Tuning a minibinder against shikimate kinase

The starting design is an 81-residue minibinder that sits against shikimate kinase from an unclassified Candidatus Omnitrophota bacterium.

Target: MRNVVLVGFMGTGKTAVGKELAERLKMKFVDIDDIIEEQQGMEITDIFAKKGEPYFRSVEKGVIKEVSKKTGLIIAAGGGAVIDEENVKNLKSGGIMICLTASPDKILERTKGYVHRPLLNVPDPKRRITELLEKRAQFYARADCQIDTTNLTIEEILQKISEML

Starting binder: ETLLEMFLDQVLKNYAEEMTEAEREMMKEFKEGVKKGTLTKEELRSYADKMFDFFYKQDLDDSEKYFKIYLKKDLGFDYNQ

Structure prediction before any mutation:
């Protein structure tokens, strides 16, 4: 069975959707960030401080390459992972890449209670979300499919994903 | 050495060619203030604003995220307060 790769901005539900999809399809759910932390023996917070972002991206690329060789996985990838075209190529080579999107208003609503979300702790968080989505739209367009989750329940999202498999 | 100090060293090292002279000097001053523990809340906010401008300009959204975490963990500074 091909892999299913979920990408998207925070607040689009990729982890919750990914875990539920994995349970329904009897597939294994993996999060690239979790694999990185296990391999490196430290949290990503520590990696960025001690080793820097370029090092993190190099490790991320290696993990993505190896995970993409496997089959039958539901893979959650960080929003930054799709900026590198080699990561997109590797993820797509073994599966279908699905971008979960949502309107800026819905993302703000879903993330509003998270005081540890630094990108949203600004005077006009809706404008910030809009700018980030516009900046990243070209990279998310690299996915095979997009699902706008703005007005969808998890069940409806899972149904749409199932139709794409 | 705090995670914030280490992080600033990584930024200075990895983005030296992308920094203006003003940005590089600002970050060095910020790091020294963190190391000495001499920064006021107003100074911290001023440096944080300039760091966020740099991260946005360079498309370093993940580094921006972790920077806020280091500010809170190492200095008790909540950027929104």
């Amino acid at each position: 069975m091909r892999n299913v790769v979920l990408v998207g901005f925070m607040g689009t539900g990729k982890t919750a959707v990914g875990k539920e999809l994995a349970e329904r399809l009897k597939m294994k759910f993996v999060d690239i960030d979790d694999i990185i932390e296990e391999q490196q023996g430290m949290e990503i917070t520590d990696i960025f401080a001690k080793k820097g972002e370029p090092y993190f991206r190099s490790v991320e690329k290696g993990v993505i390459k190896e995970v993409s060789k496997k089959t039958g996985l539901i893979i959650a990838a960080g929003g930054g992972a799709v900026i590198d075209e080699e990561n997109v190529k590797n993820l797509k080579s073994g599966g279908i890449m699905i971008c979960l999107t949502a309107s800026p208003d819905k993302i703000l609503e879903r993330t509003k209670g998270y005081v540890h979300r630094p990108l949203l702790n600004v005077p006009d968080p809706k404008r910030r979300i809009t700018e980030l989505l516009e900046k990243r739209a070209q990279f998310y367009a690299r996915a095979d499919c997009q699902i706008d989750t703005t007005n969808l329940t998890i069940e409806e999202i899972l149904q749409k994903i199932s139709e794409m498999l | 050495e705090t995670l914030l100090e280490m992080f600033l060293d990584q930024v200075l090292k990895n983005y030296a060619e992308e920094m203006t002279e003003a940005e590089r000097e600002m970050m060095k001053e910020f790091k020294e203030g963190v190391k000495k523990g001499t920064l006021t809340k107003e100074e911290l906010r001023s440096y944080a604003d300039k760091m966020f401008d740099f991260f946005y300009k360079q498309d370093l959204d993940d580094s921006e995220k972790y920077f806020k975490i280091y500010l809170k963990k190492d200095l008790g500074f909540d950027y929104n307060q």

The binder's first helix lies along target Ala49 to Pro54. Its fourth helix rests on target Ile44, Thr45 and Phe48, reaches the loop holding Pro118 and Asn121, and sets acidic side chains against Arg57, Arg128, Lys135 and Arg136. All structures and binding effects here are computed predictions, not measurements. Each variant is built on, and compared with, the incumbent, the best design so far. Substitutions are always in the binder, and the residues they touch are the target's.

1. Binder Gln10 lies against target Lys50, Lys51 and Gly52 and hydrogen-bonds to the Lys50 backbone, while binder Tyr70 packs on Thr45 and Ala49 and bonds to their backbones. Does Q10L+Y70S do anything to predicted binding? Yes, it weakens it. Leucine stays against the lysines but cannot hydrogen-bond, and serine only grazes Thr45. Either loss could be responsible.

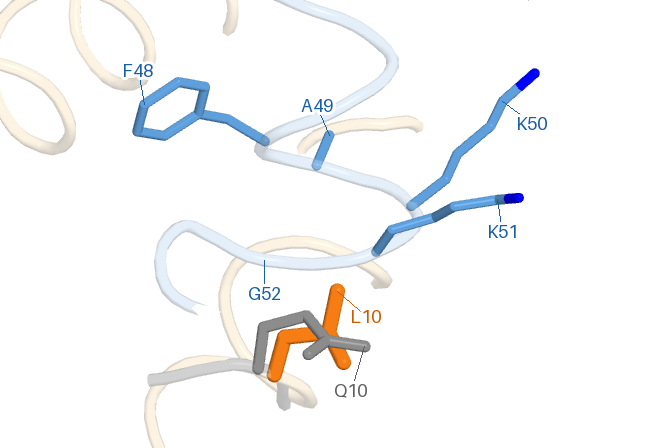
Q10L beside target Lys50, Lys51 and Gly52, with the old side chain gray, the new one orange and target residues blue. In every panel, a dashed line is a polar contact in that particular model; a bond that most other predictions lack is treated as absent in the text.

2. Binder Asp61 forms salt bridges with target Lys135 and Arg136. Does D61E send predicted binding up, down or nowhere? Nowhere. Glutamate keeps Arg136 and lets go of Lys135, so this basic patch seems to accept either length of acid.

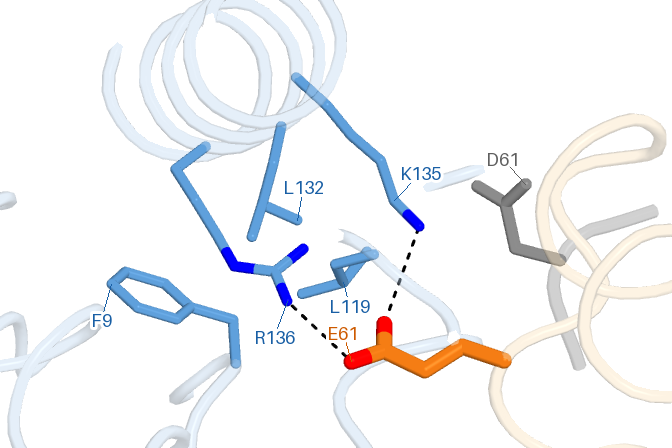
D61E near target Lys135 and Arg136.

3. Binder Met6 packs on target Lys50. What is the verdict on M6E? Strongly unfavorable: predicted binding is much weaker. The variant has no reliable placement on the target, so its contacts cannot explain why. An acid near a lysine is evidently no guarantee of a gain.

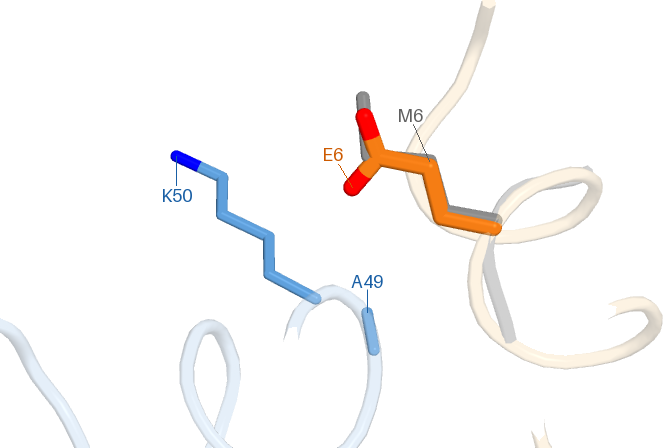
M6E, overlaid on the earlier design's pose, by target Ala49 and Lys50.

4. Binder Lys65 leans on target Pro118. Does K65M change predicted binding? Yes, it strengthens it. Methionine keeps Pro118 and adds Leu119, and binder Phe7 gains a backbone hydrogen bond to target Ala49. A flexible, uncharged chain probably suits this nonpolar stretch of loop better than a charged one. K65M is carried forward.

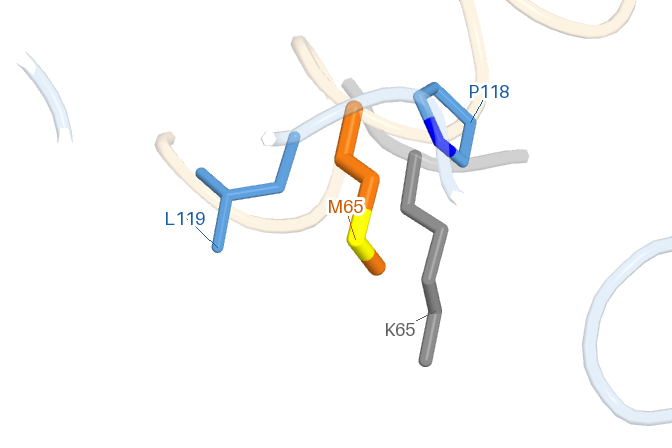
K65M at target Pro118 and Leu119.

5. Binder Asp61 now touches target Leu132 and pairs with Lys135. Binder Asp62 packs on Phe48 and pairs with Arg57 and Arg136, close to the like charge of Glu53. Is predicted binding up, down or flat with D61E+D62E? Flat. Glu61 shifts to Phe9 and Arg136, while Glu62 keeps Phe48 and Arg57, loses Arg136 and also nears the acidic Asp33. The longer acids appear to trade partners without net benefit.

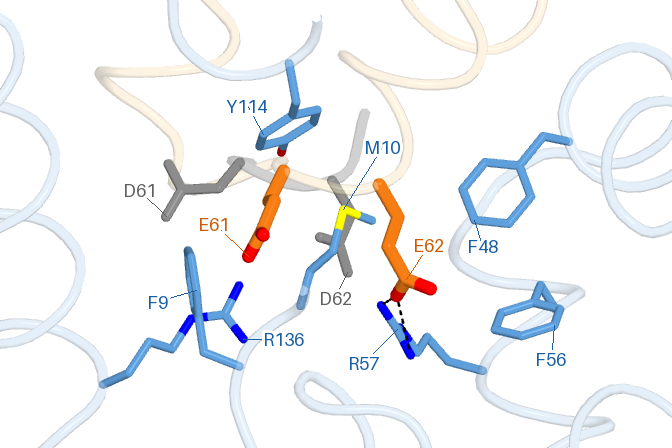
D61E+D62E among target Phe9, Phe48, Arg57 and Arg136.

6. Binder Met6 still rests on target Lys50, and binder Asp62 on Phe48 and the arginines. How is M6E+D62E judged? Indifferent: no real change in predicted binding. Glu6 forms a salt bridge with Lys50, and Glu62 retains Arg57 but not Arg136. The substitution that did so badly in variant 3 is tolerated here, so its effect seems to depend on the surrounding sequence.

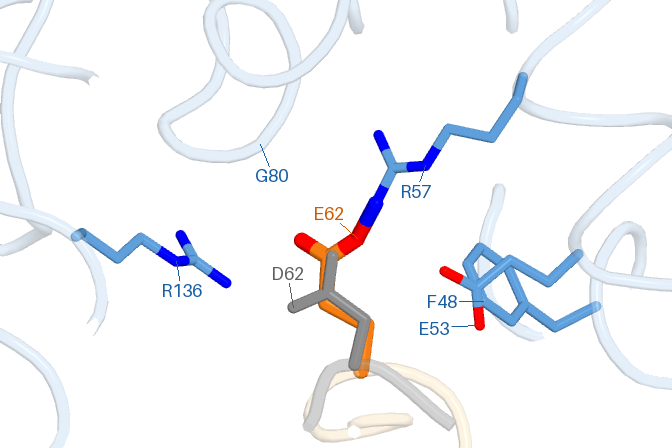
D62E near target Phe48, Glu53, Arg57 and Arg136.

7. Binder Met65 covers target Pro118 and Leu119, and binder Asn80 lies along Asn121 to Pro123, bonding to the Asn121 backbone. Does M65L+N80Q affect predicted binding? Yes, it weakens it greatly. Leucine touches only Leu119, and glutamine finds no lasting partner. Both loosen the hold on the same target loop, perhaps through poorer shape, though their shares cannot be separated.

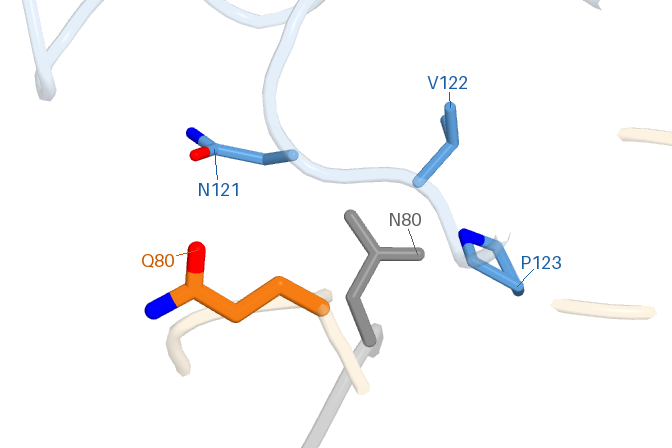
N80Q beside target Asn121, Val122 and Pro123.

8. Binder Met6 contacts target Lys50, and binder Tyr70 spans Thr45 and Ala49. Which way does M6D+Y70H move predicted binding, if at all? Far down. Aspartate merely brushes Ala49. Histidine still bonds to Thr45 and packs on Ala49, but loses the Ala49 backbone bond. Both replacements may be too short for their sites.

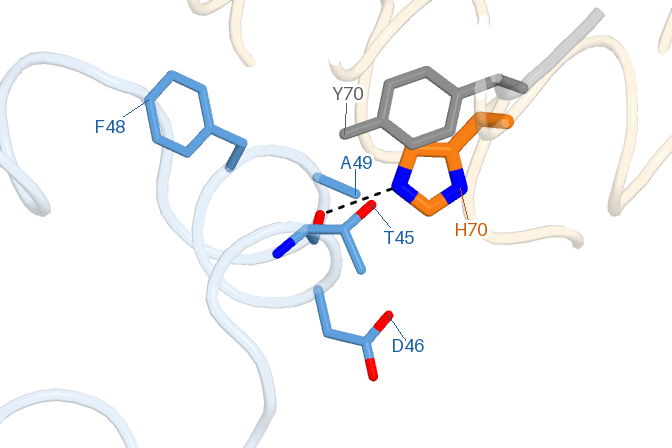
Y70H by target Thr45 and Ala49.

9. Binder Asp61 meets target Leu132 and Lys135, and binder Lys68 packs on Val122 in the incumbent. What is the verdict on D61E+K68G? Strongly favorable: predicted binding is much stronger. Glu61 keeps the same partners, Gly68 hydrogen-bonds to Asn121 through its backbone, and binder Phe52 now packs on Val122, although Met65 loses Pro118. D61E alone was neutral earlier, so removing the lysine is the likelier cause, perhaps by letting the target loop settle closer. That substitution is not tried alone, and both are carried forward.

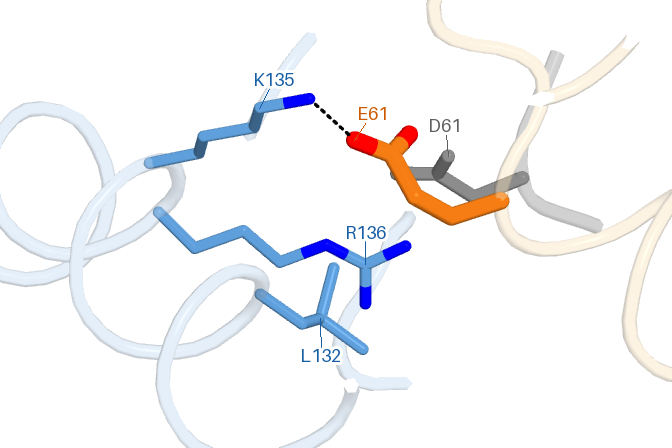
D61E near target Leu132, Lys135 and Arg136.

10. Binder Asp62 pairs with target Arg57 and Arg136, and binder Glu64 both packs and pairs with Arg128. Does D62T+E64D matter to predicted binding? Yes, it weakens it. Threonine keeps Phe48 and hydrogen-bonds to Arg57 without any salt bridge. Asp64 still pairs with Arg128 but no longer packs on it. Lost charge or lost reach could account for the drop.

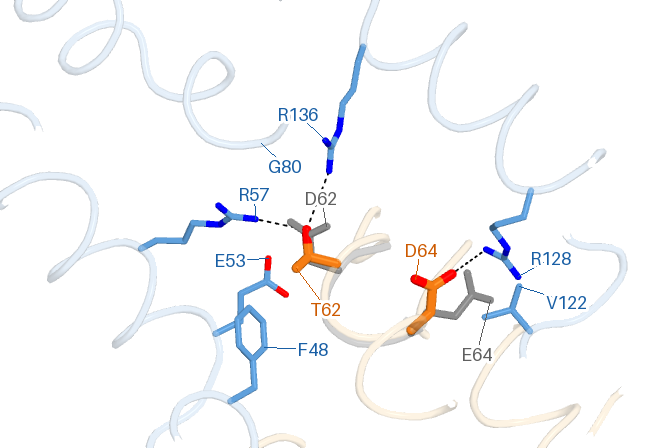
D62T+E64D among target Phe48, Arg57, Arg128 and Arg136.

11. Binder Asp62 sits among target Phe48, Glu53, Arg57 and Arg136. Does predicted binding rise, fall or hold with D62Y? It falls steeply. Tyrosine packs on Phe48, Arg57, Gly80 and Arg136 and hydrogen-bonds to Arg136 and the Gly80 backbone. Despite these contacts, a bulky ring probably fits this charged recess poorly, and the salt bridges are gone.

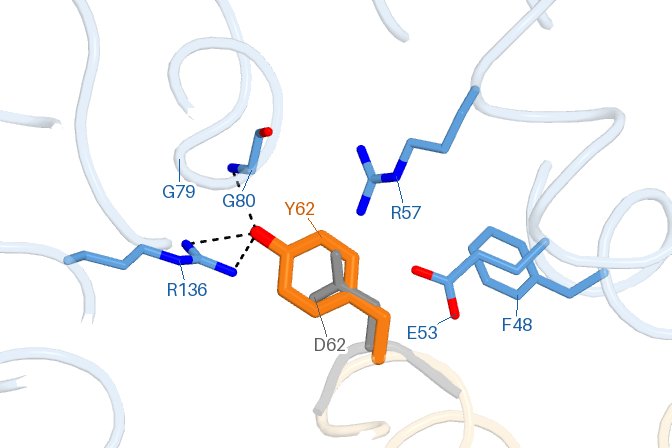
D62Y among target Phe48, Arg57, Gly80 and Arg136.

12. Binder Leu3 packs on target Asp46 and Ala49, while binder Lys73 grazes Thr45. What is the call on L3Y+K73Y? Indifferent: predicted binding hardly moves. Tyr3 keeps the packing and adds a hydrogen bond to Asp46, and Tyr73 only skims Thr45 and His116. These look like rim positions with room to spare.

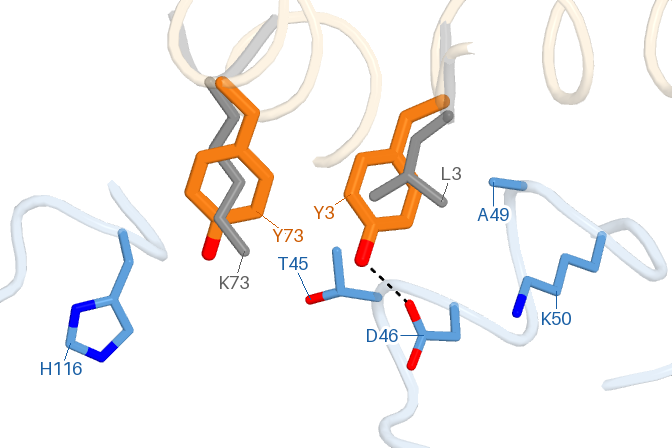
L3Y+K73Y near target Thr45, Asp46, Ala49 and His116.

13. Binder Asp62 holds its arginine pairings, and binder Ile69 packs on target Pro118. Does D62A+I69T alter predicted binding? Not really. Alanine keeps only Phe48, and threonine lightly touches Thr45, Arg117 and Pro118. Binder Glu61 picks up Arg136, and the like charge beside Glu53 disappears, which may offset the losses. The charge at 62 thus seems dispensable, pointing to bulk in variant 11 and possibly E64D in variant 10.

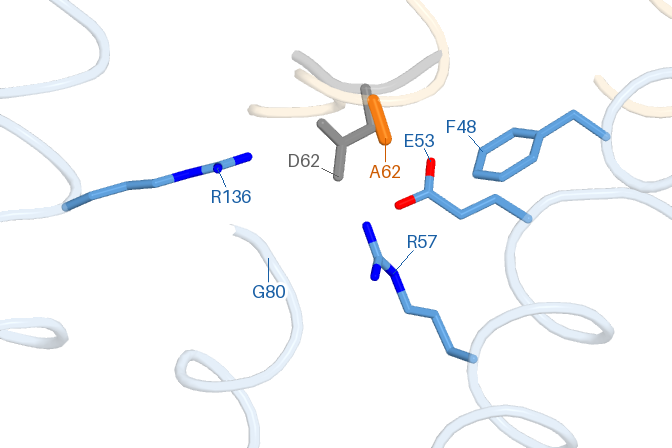
D62A near target Phe48, Glu53, Arg57 and Arg136.

14. Binder Leu71 has only a glancing contact with target Asn121. Is the prediction for L71A up, down or flat? Flat. Alanine makes no persistent contact with the target, and the leucine apparently offered little to lose.

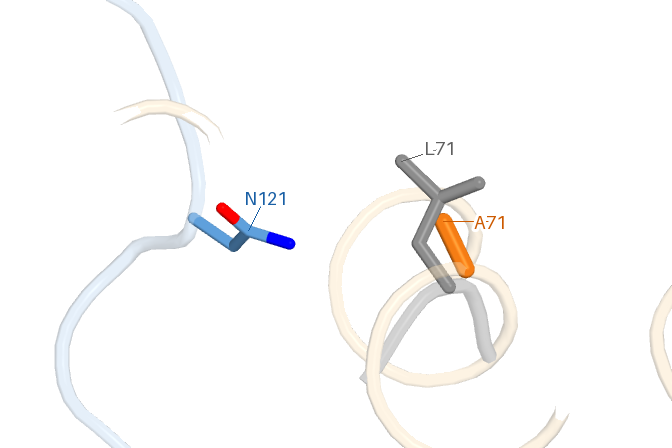
L71A beside target Asn121.

15. Binder Tyr66 packs on target Ile44, Thr45 and Phe48, and binder Lys73 lies at the edge of Thr45. How does Y66R+K73F fare? Unfavorably: predicted binding is weaker. Arginine hydrogen-bonds to Thr45 and keeps Phe48 but loses Ile44, while Phe73 has no stable partner. Binder Met65 and Ile69 also leave the target loop. Since position 73 tolerated a ring earlier, losing the aromatic cover at 66 is the likelier cause.

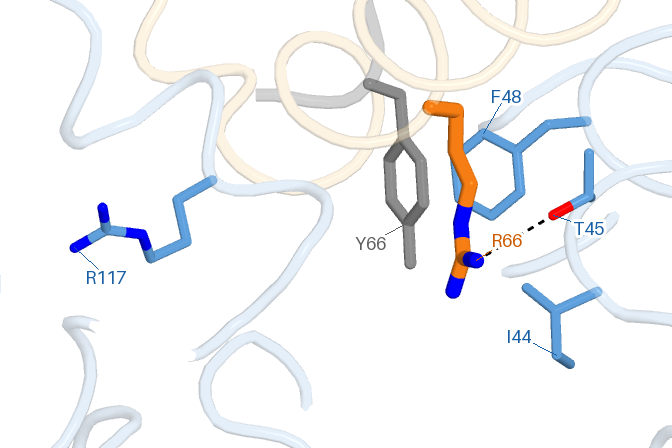
Y66R at target Ile44, Thr45 and Phe48.

16. Binder Met6 packs on target Ala49 and Lys50, and binder Tyr79 lies along Asn121 to Pro123, its backbone bonded to Asn121. Does M6I+Y79L do anything to predicted binding? Not really. Isoleucine keeps the same partners, and leucine gives up only Pro123. Other nonpolar side chains seem adequate here, and the backbone bond survives the swap.

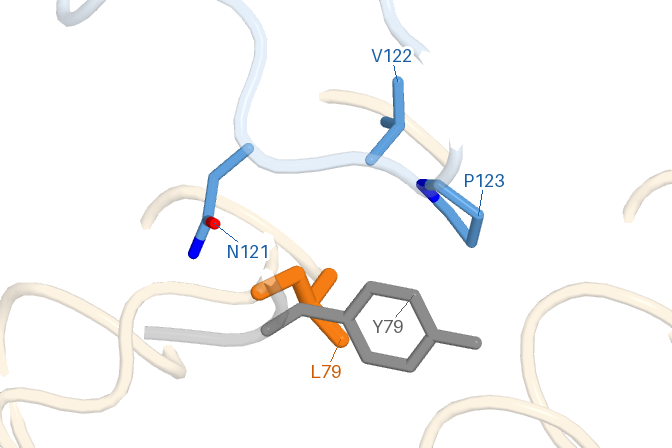
Y79L along target Asn121, Val122 and Pro123.

17. Binder Glu64 engages target Arg128, and binder Tyr66 covers Ile44, Thr45 and Phe48. Up, down or flat for E64D+Y66A? Predicted binding goes far down. Aspartate loses the salt bridge and barely reaches Arg128, and alanine retains only Phe48. Shortening both side chains probably leaves gaps along the fourth helix, in keeping with variants 10 and 15.

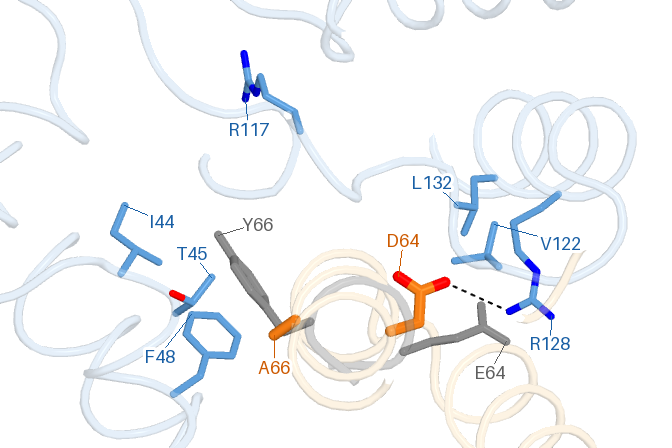
E64D+Y66A near target Ile44, Thr45, Phe48 and Arg128.

18. Binder Leu60 brushes target Glu53, and binder Tyr70 packs and hydrogen-bonds at Thr45 and Ala49. What is the verdict on L60K+Y70E? Strongly unfavorable: much weaker predicted binding. No dependable binding arrangement emerges, so contacts offer no explanation. Losing Tyr70 is a plausible cause, since every variant replacing it does worse, though always alongside another substitution.

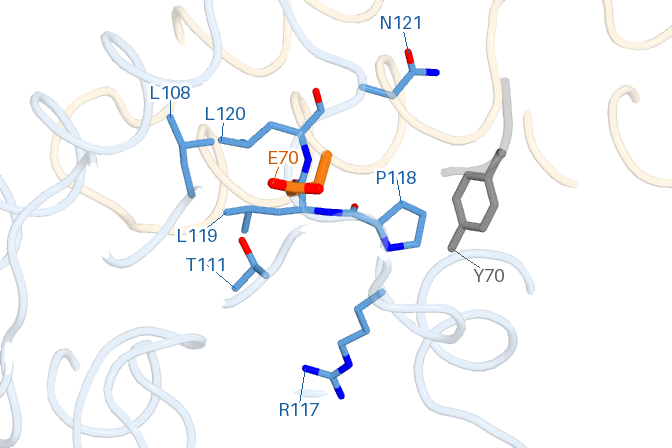
Y70E, overlaid on the earlier design's pose, with target Arg117 to Asn121.

The best design overall is variant 9, carrying D61E+K65M+K68G. It is predicted to bind far better than the start, with a confidently modelled interface.

Final binder: ETLLEMFLDQVLKNYAEEMTEAEREMMKEFKEGVKKGTLTKEELRSYADKMFDFFYKQDLEDSEMYFGIYLKKDLGFDYNQ

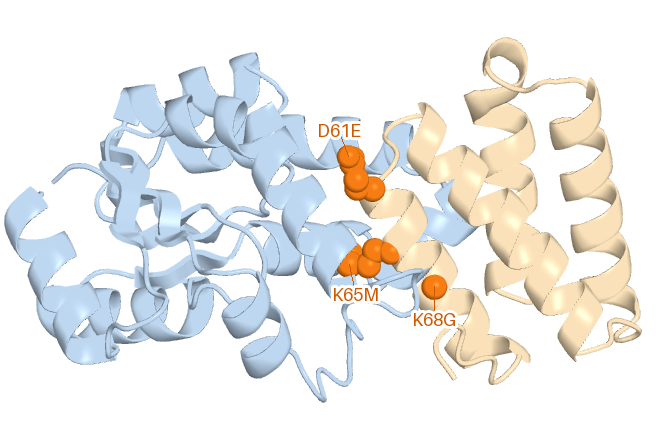
The final complex, with the target pale blue, the binder pale orange and side chains that differ from the start as orange spheres.

Against this target, the predictions favor tyrosines at binder positions 66 and 70 to cover the patch from target Ile44 to Ala49, although the evidence comes from paired substitutions. Beside them, the best design keeps a nonpolar residue at 6 and the hydrogen-bonding Gln10. Along the target loop from Pro118 to Pro123, they favor methionine at 65, probably glycine at 68, and keeping Asn80, with binder backbone bonds to Asn121.

Facing the target's basic residues, they favor glutamate at 64, long enough to lie against Arg128, and accept either acid at 61. Position 62 tolerates aspartate, glutamate or alanine, and positions 3, 71, 73 and 79 look permissive. The predictions argue against a large ring at 62, shortening 64, giving up the tyrosines at 66 and 70 or restoring the lysines at 65 and 68, and they make an acid at 6 a risk.